Substitutions in an antibody Fv designed against a BFN domain-containing protein

The target was a BFN domain-containing protein from Lactobacillaceae: MKQVAGTILSIDDGTPSFLVTVDQATGKYGFFNTTVSEDKTALASVLDELHNDLAIDLESLRLSELTTCELDAENISLFVFDHVQVDASLESKASAHGLAFVQGNKLHELFHDVKFDAAPVFD

Starting Fv, with its heavy chain (HC) and light chain (LC) each numbered sequentially: VH: QVQLVQSGAEVKKPGASVKVSCKAFGYTFTTYYIHWVRQAPGQGLEWVGWIIPKDGETRYAQKFQGRVTMTRDTSISTAYMELSRLRSDDTAVYYCARNLGRFSGVTPGYWGQGTMVTVSS VL: DIQMTQSPSSVSASVGDRVTIACQASQSILILLNWYQQRPGKAPQLLIYKASSLQSGVPSRFSGSGSGTDFTLTINSLQPEDFATYYCQQAYSFPLTFGGGTKLEIK

A model of the two together, with the target as the first chain:
Amino acid sequence: MKQVAGTILSIDDGTPSFLVTVDQATGKYGFFNTTVSEDKTALASVLDELHNDLAIDLESLRLSELTTCELDAENISLFVFDHVQVDASLESKASAHGLAFVQGNKLHELFHDVKFDAAPVFD
Amino acid sequence: QVQLVQSGAEVKKPGASVKVSCKAFGYTFTTYYIHWVRQAPGQGLEWVGWIIPKDGETRYAQKFQGRVTMTRDTSISTAYMELSRLRSDDTAVYYCARNLGRFSGVTPGYWGQGTMVTVSS
Amino acid sequence: DIQMTQSPSSVSASVGDRVTIACQASQSILILLNWYQQRPGKAPQLLIYKASSLQSGVPSRFSGSGSGTDFTLTINSLQPEDFATYYCQQAYSFPLTFGGGTKLEIK
């Protein structure tokens, strides 16, 4: 099954934070990923996860970037969203799913997985 | 400016094949999907499928599977759609359309002028 | 396949009027809904993508709203060039499917 990755960029007073997975054993960060169902578009698959797990308001959500990241030695599409208001309710839902908003300056290792020079596969 | 220029009108008999071309201008041809959409006279729009020009990968609507072939020639920035075993109900204008881009999802965004294919006995 | 139902099938309006066109999906498509304008004898042109995002070069009198199954295209202060057929299209699942169209005519 084809996989795609996602994150949410939130800027608070000029400071960017990203929605990332947090491995409980190692503390390592990752992008969330989901399987693209055979008949669904990649964007539909990512939006379903954001809506169902985090109750994110999709009407205000913006796809700000589509790029590529490496997962398990494979290049997969990375969807970057923004225009999300991060409040205590959202942080609580994210935590329940192993996710957190983490400042970008703590994510240098994760950002090495982003392949800015590779063309994304858009479904 | 993005422009897609399609080949001219075709008149075919039932059972024949037709191959429509779509030449792209004003952007890097390999980075955007090309959709094919048709419109029967006086009717609405029907998605036929798409091709990814970078590697030639295709997806077809099930209705056309087995009769449609989409190809491209990246050296001349041209996509093609061939429809075989034509029937009278394949009479339609056939459009190519470039996907809008990374901010839109799957969205036919920039359209060619259309190619009329008439199938009559 | 996801069926897209547009209403009304046609509408008569005058220059300066406000017109609302509805589109309903047979299942939730989230916000993955596009709107197109097609003038007689011309190719479709994209107006709105992802329910409410206005395509570059489209006048601000066009707006889109909705999520889930129910979507609306609104045209404020109609202009002579707006008399055309309008189609919605879902981008949630394959095959991509279009609504049957709404023809906007001069009253």
């Amino acid at each position: 099954m084809k996989q795609v990755a996602g994150t949410i960029l939130s800027i608070d007073d000029g400071t960017p934070s990203f929605l990332v997975t947090v491995d409980q054993a190692t503390g390592k960060y990752g992008f969330f990923n989901t399987t693209v169902s055979e008949d669904k578009t990649a964007l539909a698959s990512v939006l379903d996860e954001l809506h169902n797990d985090l109750a994110i308001d999709l009407e205000s959500l913006r796809l700000s970037e589509l790029t590529t990241c490496e997962l398990d030695a494979e290049n997969i599409s990375l969807f970057v969203f923004d225009h999300v208001q991060v409040d205590a309710s959202l942080e609580s839902k994210a935590s329940a799913h192993g996710l957190a908003f983490v400042q970008g300056n703590k994510l240098h290792e994760l950002f090495h997985d982003v392949k800015f020079d590779a063309a994304p596969v858009f479904d | 400016q993005v422009q897609l220029v399609q080949s001219g009108a075709e008149v075919k008999k039932p059972g024949a094949s037709v191959k429509v071309s779509c030449k792209a201008f004003g952007y890097t041809f390999t980075t955007y999907y090309i959709h094919w959409v048709r419109q029967a006279p006086g009717q609405g729009l029907e998605w036929v499928g798409w091709i990814i020009p970078k590697d030639g990968e295709t997806r077809y609507a099930q209705k056309f599977q087995g009769r449609v072939t989409m190809t491209r020639d990246t050296s001349i920035s041209t996509a093609y759609m061939e429809l075989s075993r034509l029937r009278s109900d394949d009479t339609a204008v056939y459009y190519c359309a470039r996907n809008l881009g990374r901010f839109s999802g799957v969205t036919p965004g920039y359209w060619g002028q259309g190619t009329m294919v008439t199938v009559s006995s | 396949d996801i069926q897209m139902t547009q209403s009304p099938s046609s509408v008569s309006a005058s220059v300066g009027d406000r017109v609302t066109i509805a589109c309903q999906a047979s299942q939730s498509i989230l916000i993955l809904l596009n709107w197109y304008q097609q003038r007689p004898g011309k190719a479709p042109q994209l107006l709105i993508y992802k329910a409410s995002s206005l395509q570059s070069g489209v006048p601000s009198r066009f707006s889109g709203s909705g999520s889930g199954t129910d979507f609306t295209l609104t045209i404020n202060s109609l202009q002579p060039e707006d008399f055309a057929t309008y189609y919605c299209q879902q981008a949630y699942s394959f095959p991509l499917t279009f609504g049957g169209g709404t023809k906007l005519e001069i009253k």

All structures and binding effects described here were computed and would have to be confirmed by experiment.

The first variant introduced HC V106W and LC Y92Q into the starting Fv, the initial template, and predicted affinity decreased sharply. HC V106 had rested against target T41 and D123. LC Y92 had lain against target K40, A44 and D48, with hydrogen bonds to D48 and, through its backbone, T41. The variant could not be placed reliably on the target; crowding by tryptophan, loss of the tyrosine ring or both may have been responsible.

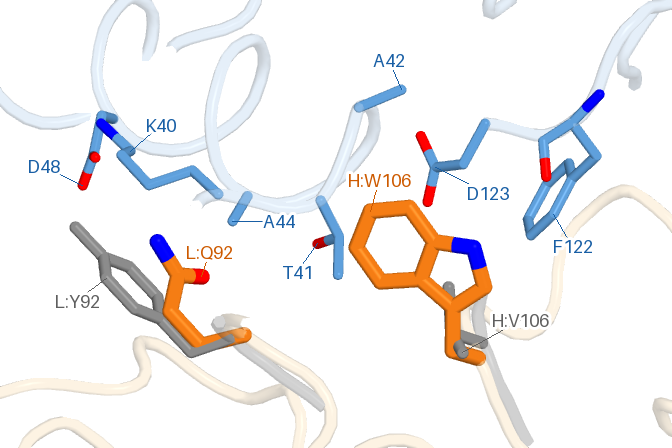
LC Y92Q and HC V106W are overlaid on the template's pose near target T41, D48 and D123, with old side chains gray, new ones orange and target residues blue. Each close-up shows one of several predicted models, with close polar atoms joined by dashes; the text follows the consensus of the predictions, so the two can differ.

HC V106Y alone was expected to give a much weaker binder. No dependable binding geometry emerged, but the result suggested that the space occupied by this CDR-H3 valine, beside target T41 and D123, could not accommodate an aromatic ring.

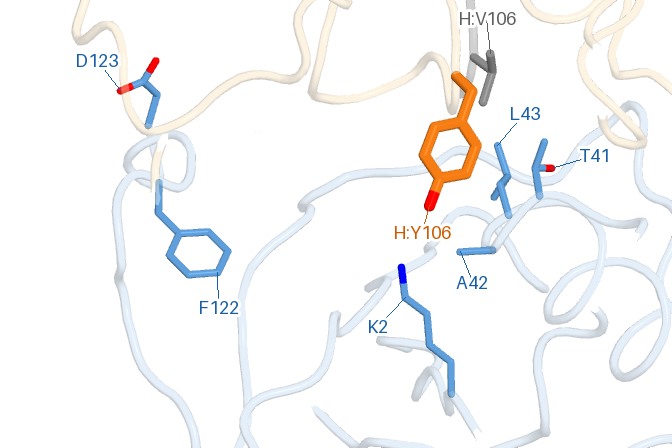
HC V106Y is shown with target T41, F122 and D123.

With HC V106I, the Fv came out far behind in the prediction. Isoleucine preserves the branched, hydrophobic character of valine and adds just one methylene group, yet the bound arrangement became uncertain. The fit against target T41 and D123 therefore appeared to leave little spare room, even for a conservative substitution.

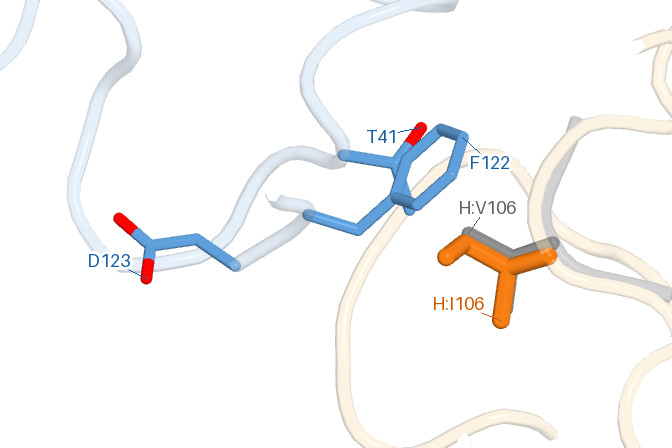
HC V106I is shown beside target T41, F122 and D123.

Pairing HC K54F with LC Y92L caused a large decrease in predicted affinity. HC K54 had made no consistent contact, whereas LC Y92 had engaged target K40, T41, A44 and D48. Leucine offers neither a broad ring nor a hydroxyl for target D48, making the LC substitution the likelier cause, although it was not tested separately and the complex was not reliably modelled.

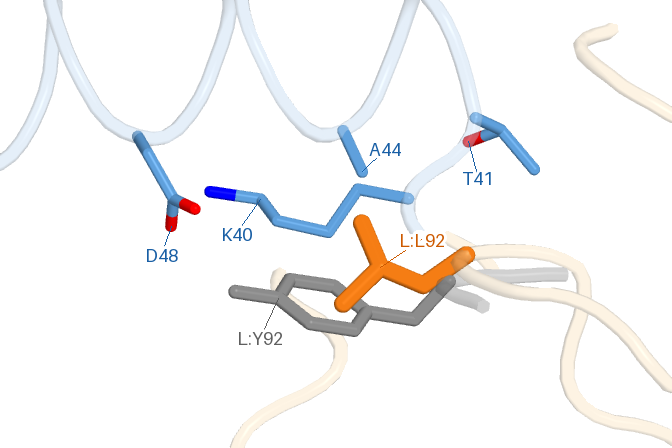
LC Y92L is overlaid on the template's pose with target K40, T41, A44 and D48.

The LC F94P variant was expected to be a far weaker binder. In the template, this CDR-L3 phenylalanine leaned on target K40 and T41 and formed a main-chain hydrogen bond with target D39. Proline lacks both the aromatic ring and the amide hydrogen, and it restricts loop shape. Any of these could have mattered, since the variant's own contacts remained unresolved.

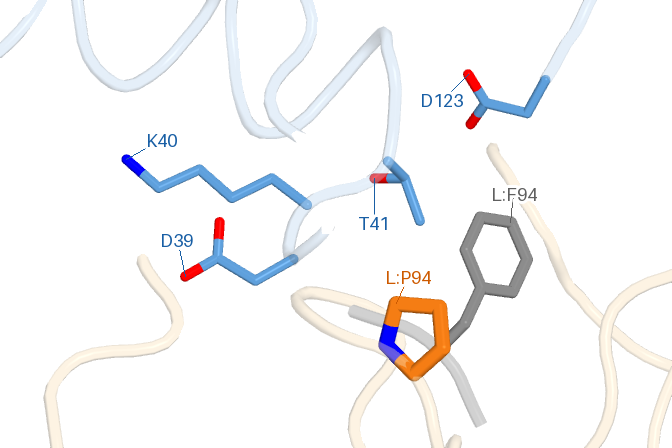
LC F94P is shown with target D39, K40 and T41.

Predicted affinity fell steeply when LC L32F was combined with LC K50A. LC L32, in CDR-L1, had sat on a nonpolar helical patch formed by target L43, A44 and L47, while LC K50, in CDR-L2, only grazed target L43 and L63. Phenylalanine may have been too bulky for the patch, but no trustworthy complex was obtained, and loss of the lysine could also have contributed.

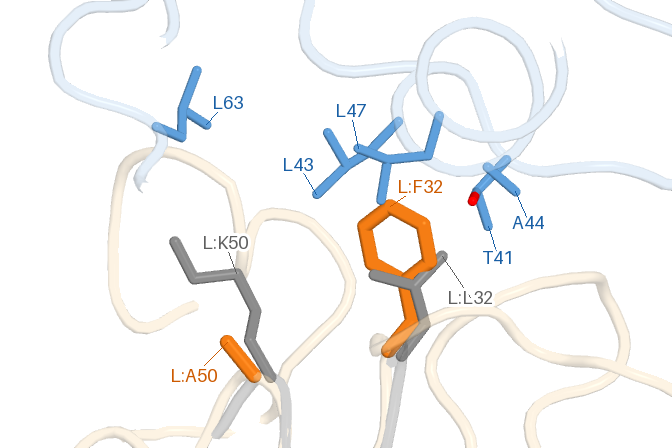
LC L32F and LC K50A are overlaid on the template's pose near target L43, A44, L47 and L63.

A variant carrying HC R59L and LC I31Q came out far behind the template in the prediction. HC R59, in CDR-H2, had donated a hydrogen bond to the backbone of target E38, which a leucine side chain cannot do. LC I31, in CDR-L1, had contacted target L58 and E59, and polar glutamine would probably suit that leucine less well. The variant's placement was uncertain, and the two effects could not be separated.

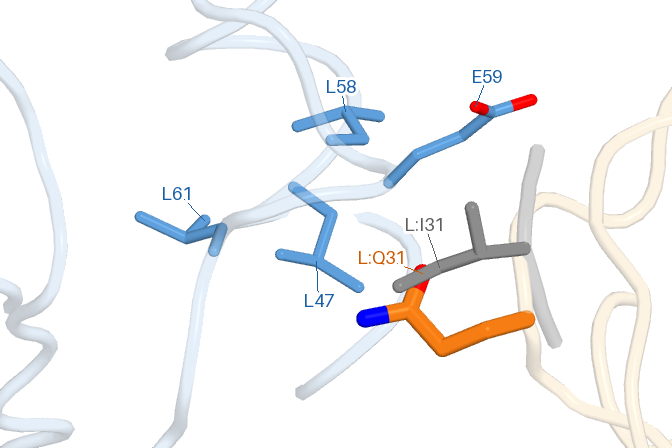
LC I31Q is shown with target L47, L58, E59 and L61.

HC W50D together with LC Y92Q greatly decreased predicted affinity. HC W50, in CDR-H2, had only brushed target D123, but an aspartate there might repel that acidic residue. Glutamine again removed the ring that had covered target K40, A44 and D48. Without a credible model of the complex or either substitution on its own, both explanations stayed open.

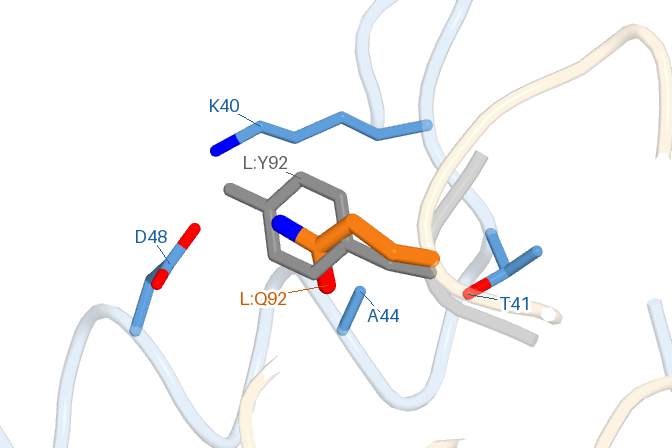
LC Y92Q is shown beside target K40, T41, A44 and D48.

Combining HC V106F with LC L32T was expected to produce a much weaker binder. The new contacts could not be established. Phenylalanine presumably crowded target T41 and D123, as inferred for the other larger residues at HC 106, while the small, polar threonine would cover less of target L43, A44 and L47 than leucine had.

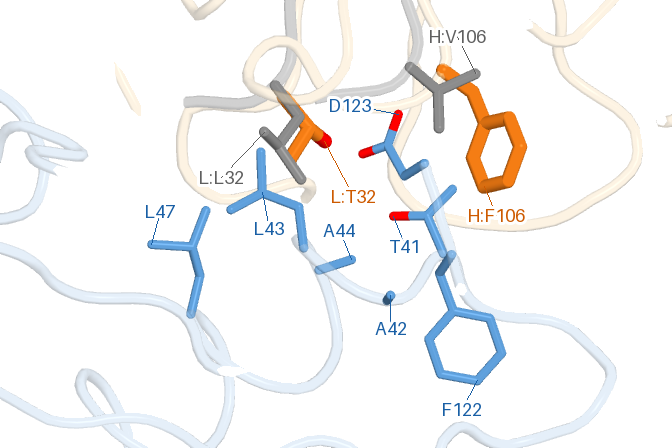
LC L32T and HC V106F are shown with target T41, L43, A44, L47 and D123.

On its own, LC L32V lowered predicted affinity substantially. Valine is hydrophobic but is shorter than leucine and branches closer to the backbone, so it may have failed to reach target L43, A44 and L47. Although no clear binding mode emerged, this suggested that shape mattered as well as hydrophobicity. The starting Fv remained the template.

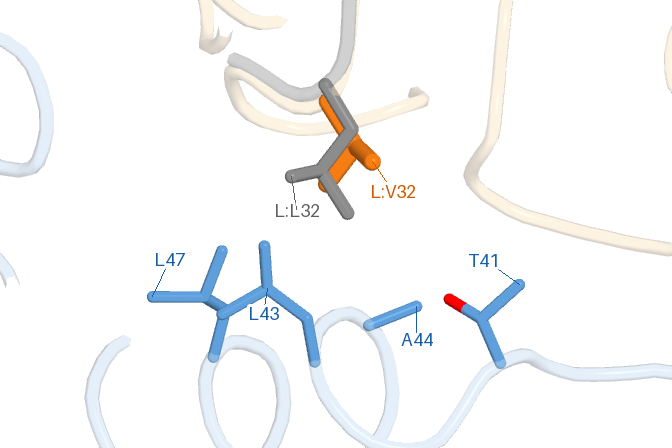
LC L32V is shown with target T41, L43, A44 and L47.

With HC G105H and LC A91E, predicted affinity increased. HC G105, in CDR-H3, had made only marginal contact with target L43 and F122, whereas histidine settled against the hydrophobic cluster of target L43, L66, F79 and F122. LC E91, in CDR-L3, kept the backbone hydrogen bond that alanine had made to target T41, while neighbouring LC Y92 lost a backbone hydrogen bond to that residue. Filling the cluster was a plausible source of the gain, but neither substitution was isolated. Both were carried forward in the new template.

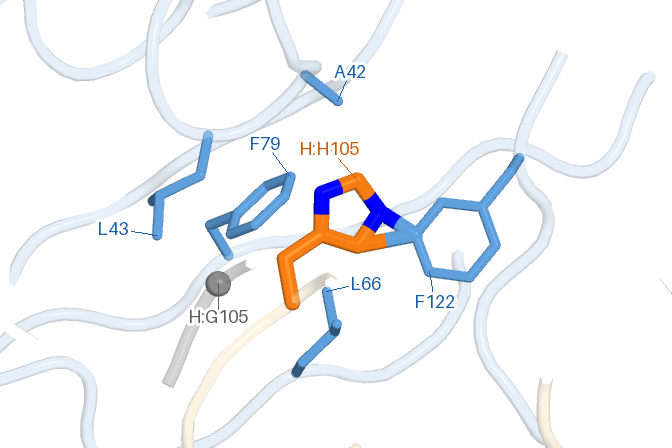
HC G105H is shown among target L43, L66, F79 and F122.

HC H105P came out ahead of that template in the prediction. Proline retained the contacts with target L66 and F79 and gave up those with target L43 and F122, so broader contact did not explain the result. Its compact, nonpolar ring may have suited the hydrophobic surface better than a polar imidazole, and it may have steadied CDR-H3 more than histidine or glycine could. This variant, still bearing LC E91, became the template.

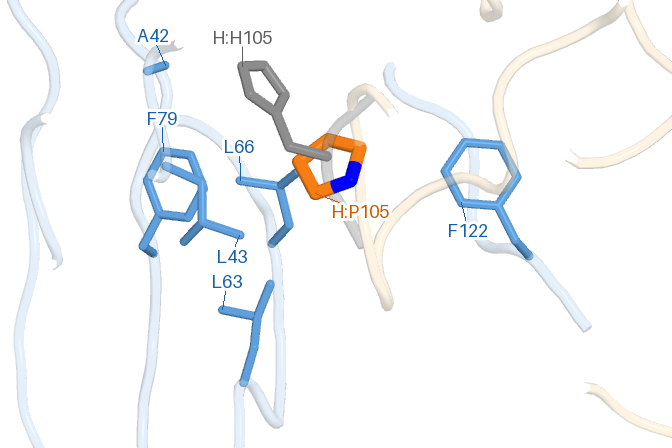
HC H105P is shown among target L43, L66, F79 and F122.

HC F103Y left predicted affinity essentially unchanged. This CDR-H3 phenylalanine had lain along target L63, S64 and E65 in the starting Fv, but in the current template it only skimmed target L63 and F122. Tyrosine made similarly faint contact with target L63, and its hydroxyl apparently found no partner. The substitution was not retained.

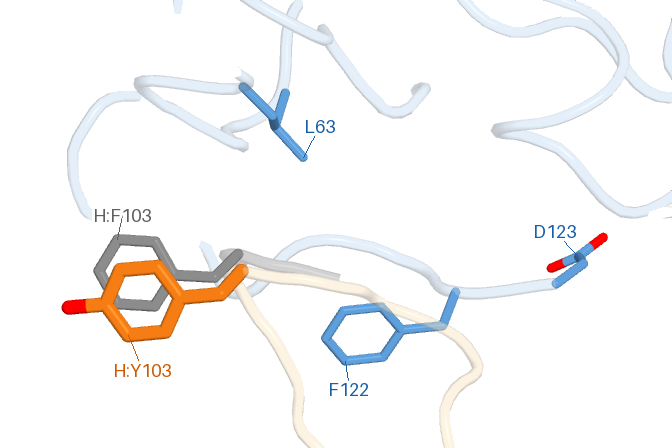
HC F103Y is shown with target L63, F122 and D123.

The variant with HC Y32D and HC G101L was expected to be a weaker binder than the template. HC Y32, in CDR-H1, had rested on target F122, whereas aspartate made no lasting contact. In CDR-H3, leucine merely exchanged the glycine's slight contact with target F122 for a slight one with target L66. Loss of the aromatic pairing could account for the decrease, though replacing a flexible glycine might also have strained the loop. The template was kept.

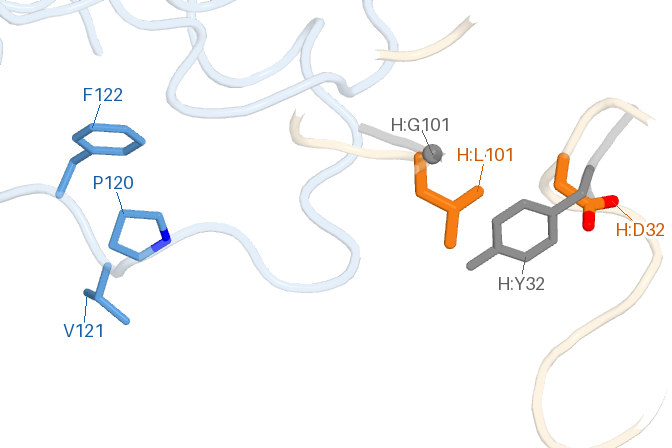
HC Y32D and HC G101L are shown near target P120, V121 and F122.

Predicted affinity decreased with HC Y110N and LC I31Y. Neither residue at HC 110, in CDR-H3, consistently reached the target. LC Y31 preserved the isoleucine's contacts with target L47 and L58 and added a hydrogen bond to the backbone of target L61. Elsewhere, HC T31 gained contact with target A119, but HC Y32 lost target F122 and LC L30 lost target D48. Either substitution may have shifted the Fv enough to outweigh the new bond, and neither was carried forward.

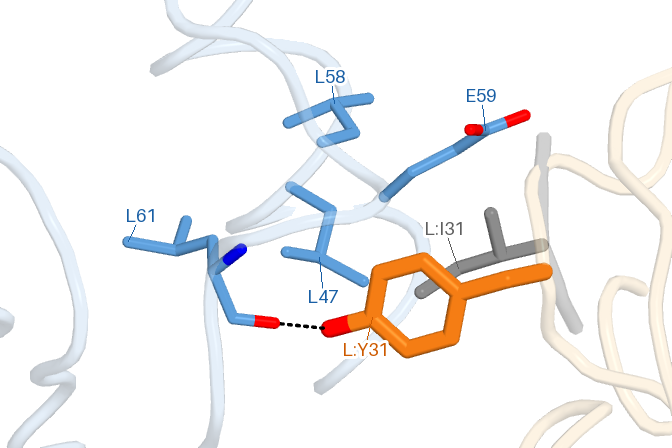
LC I31Y is shown with target L47, L58, E59 and L61.

The best design overall differed from the starting Fv by HC G105P and LC A91E. It was expected to be a much stronger binder, and its interface was modelled with moderate confidence. Its sequence was: VH: QVQLVQSGAEVKKPGASVKVSCKAFGYTFTTYYIHWVRQAPGQGLEWVGWIIPKDGETRYAQKFQGRVTMTRDTSISTAYMELSRLRSDDTAVYYCARNLGRFSPVTPGYWGQGTMVTVSS VL: DIQMTQSPSSVSASVGDRVTIACQASQSILILLNWYQQRPGKAPQLLIYKASSLQSGVPSRFSGSGSGTDFTLTINSLQPEDFATYYCQQEYSFPLTFGGGTKLEIK

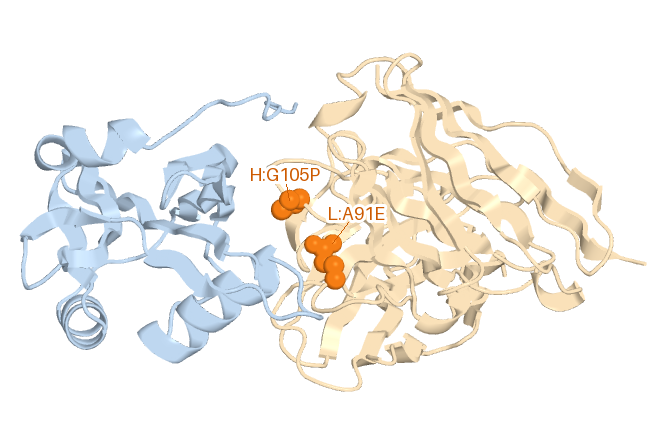
The whole final complex is shown with the target pale blue, the binder pale orange and the side chains introduced by HC G105P and LC A91E as orange spheres.

Taken together, the predictions favored aliphatic side chains at LC 30 to 32 over target L43, A44, L47 and L58, particularly leucine at LC 32. They favored aromatic LC Y92 and LC F94, with the CDR-L3 backbone hydrogen-bonded to target D39 and T41 and the tyrosine reaching target D48. LC E91 bonded through its backbone, so a need for glutamate was not established. In the HC, the preferred residues were compact and nonpolar at two sites: proline at 105 against target L66 and F79, and valine at 106 against target T41. Around these, HC Y32 met target F122, HC R59 bonded to the backbone of target E38, HC R102 formed a salt bridge with target E65, and LC S67 hydrogen-bonded to target E59. HC 103 accepted phenylalanine or tyrosine.

The predictions argued most directly against enlarging HC V106, shortening LC L32 or placing proline at LC 94. On the evidence of paired substitutions only, they also disfavored removing the rings of LC Y92 or HC Y32 and replacing HC R59 or LC I31.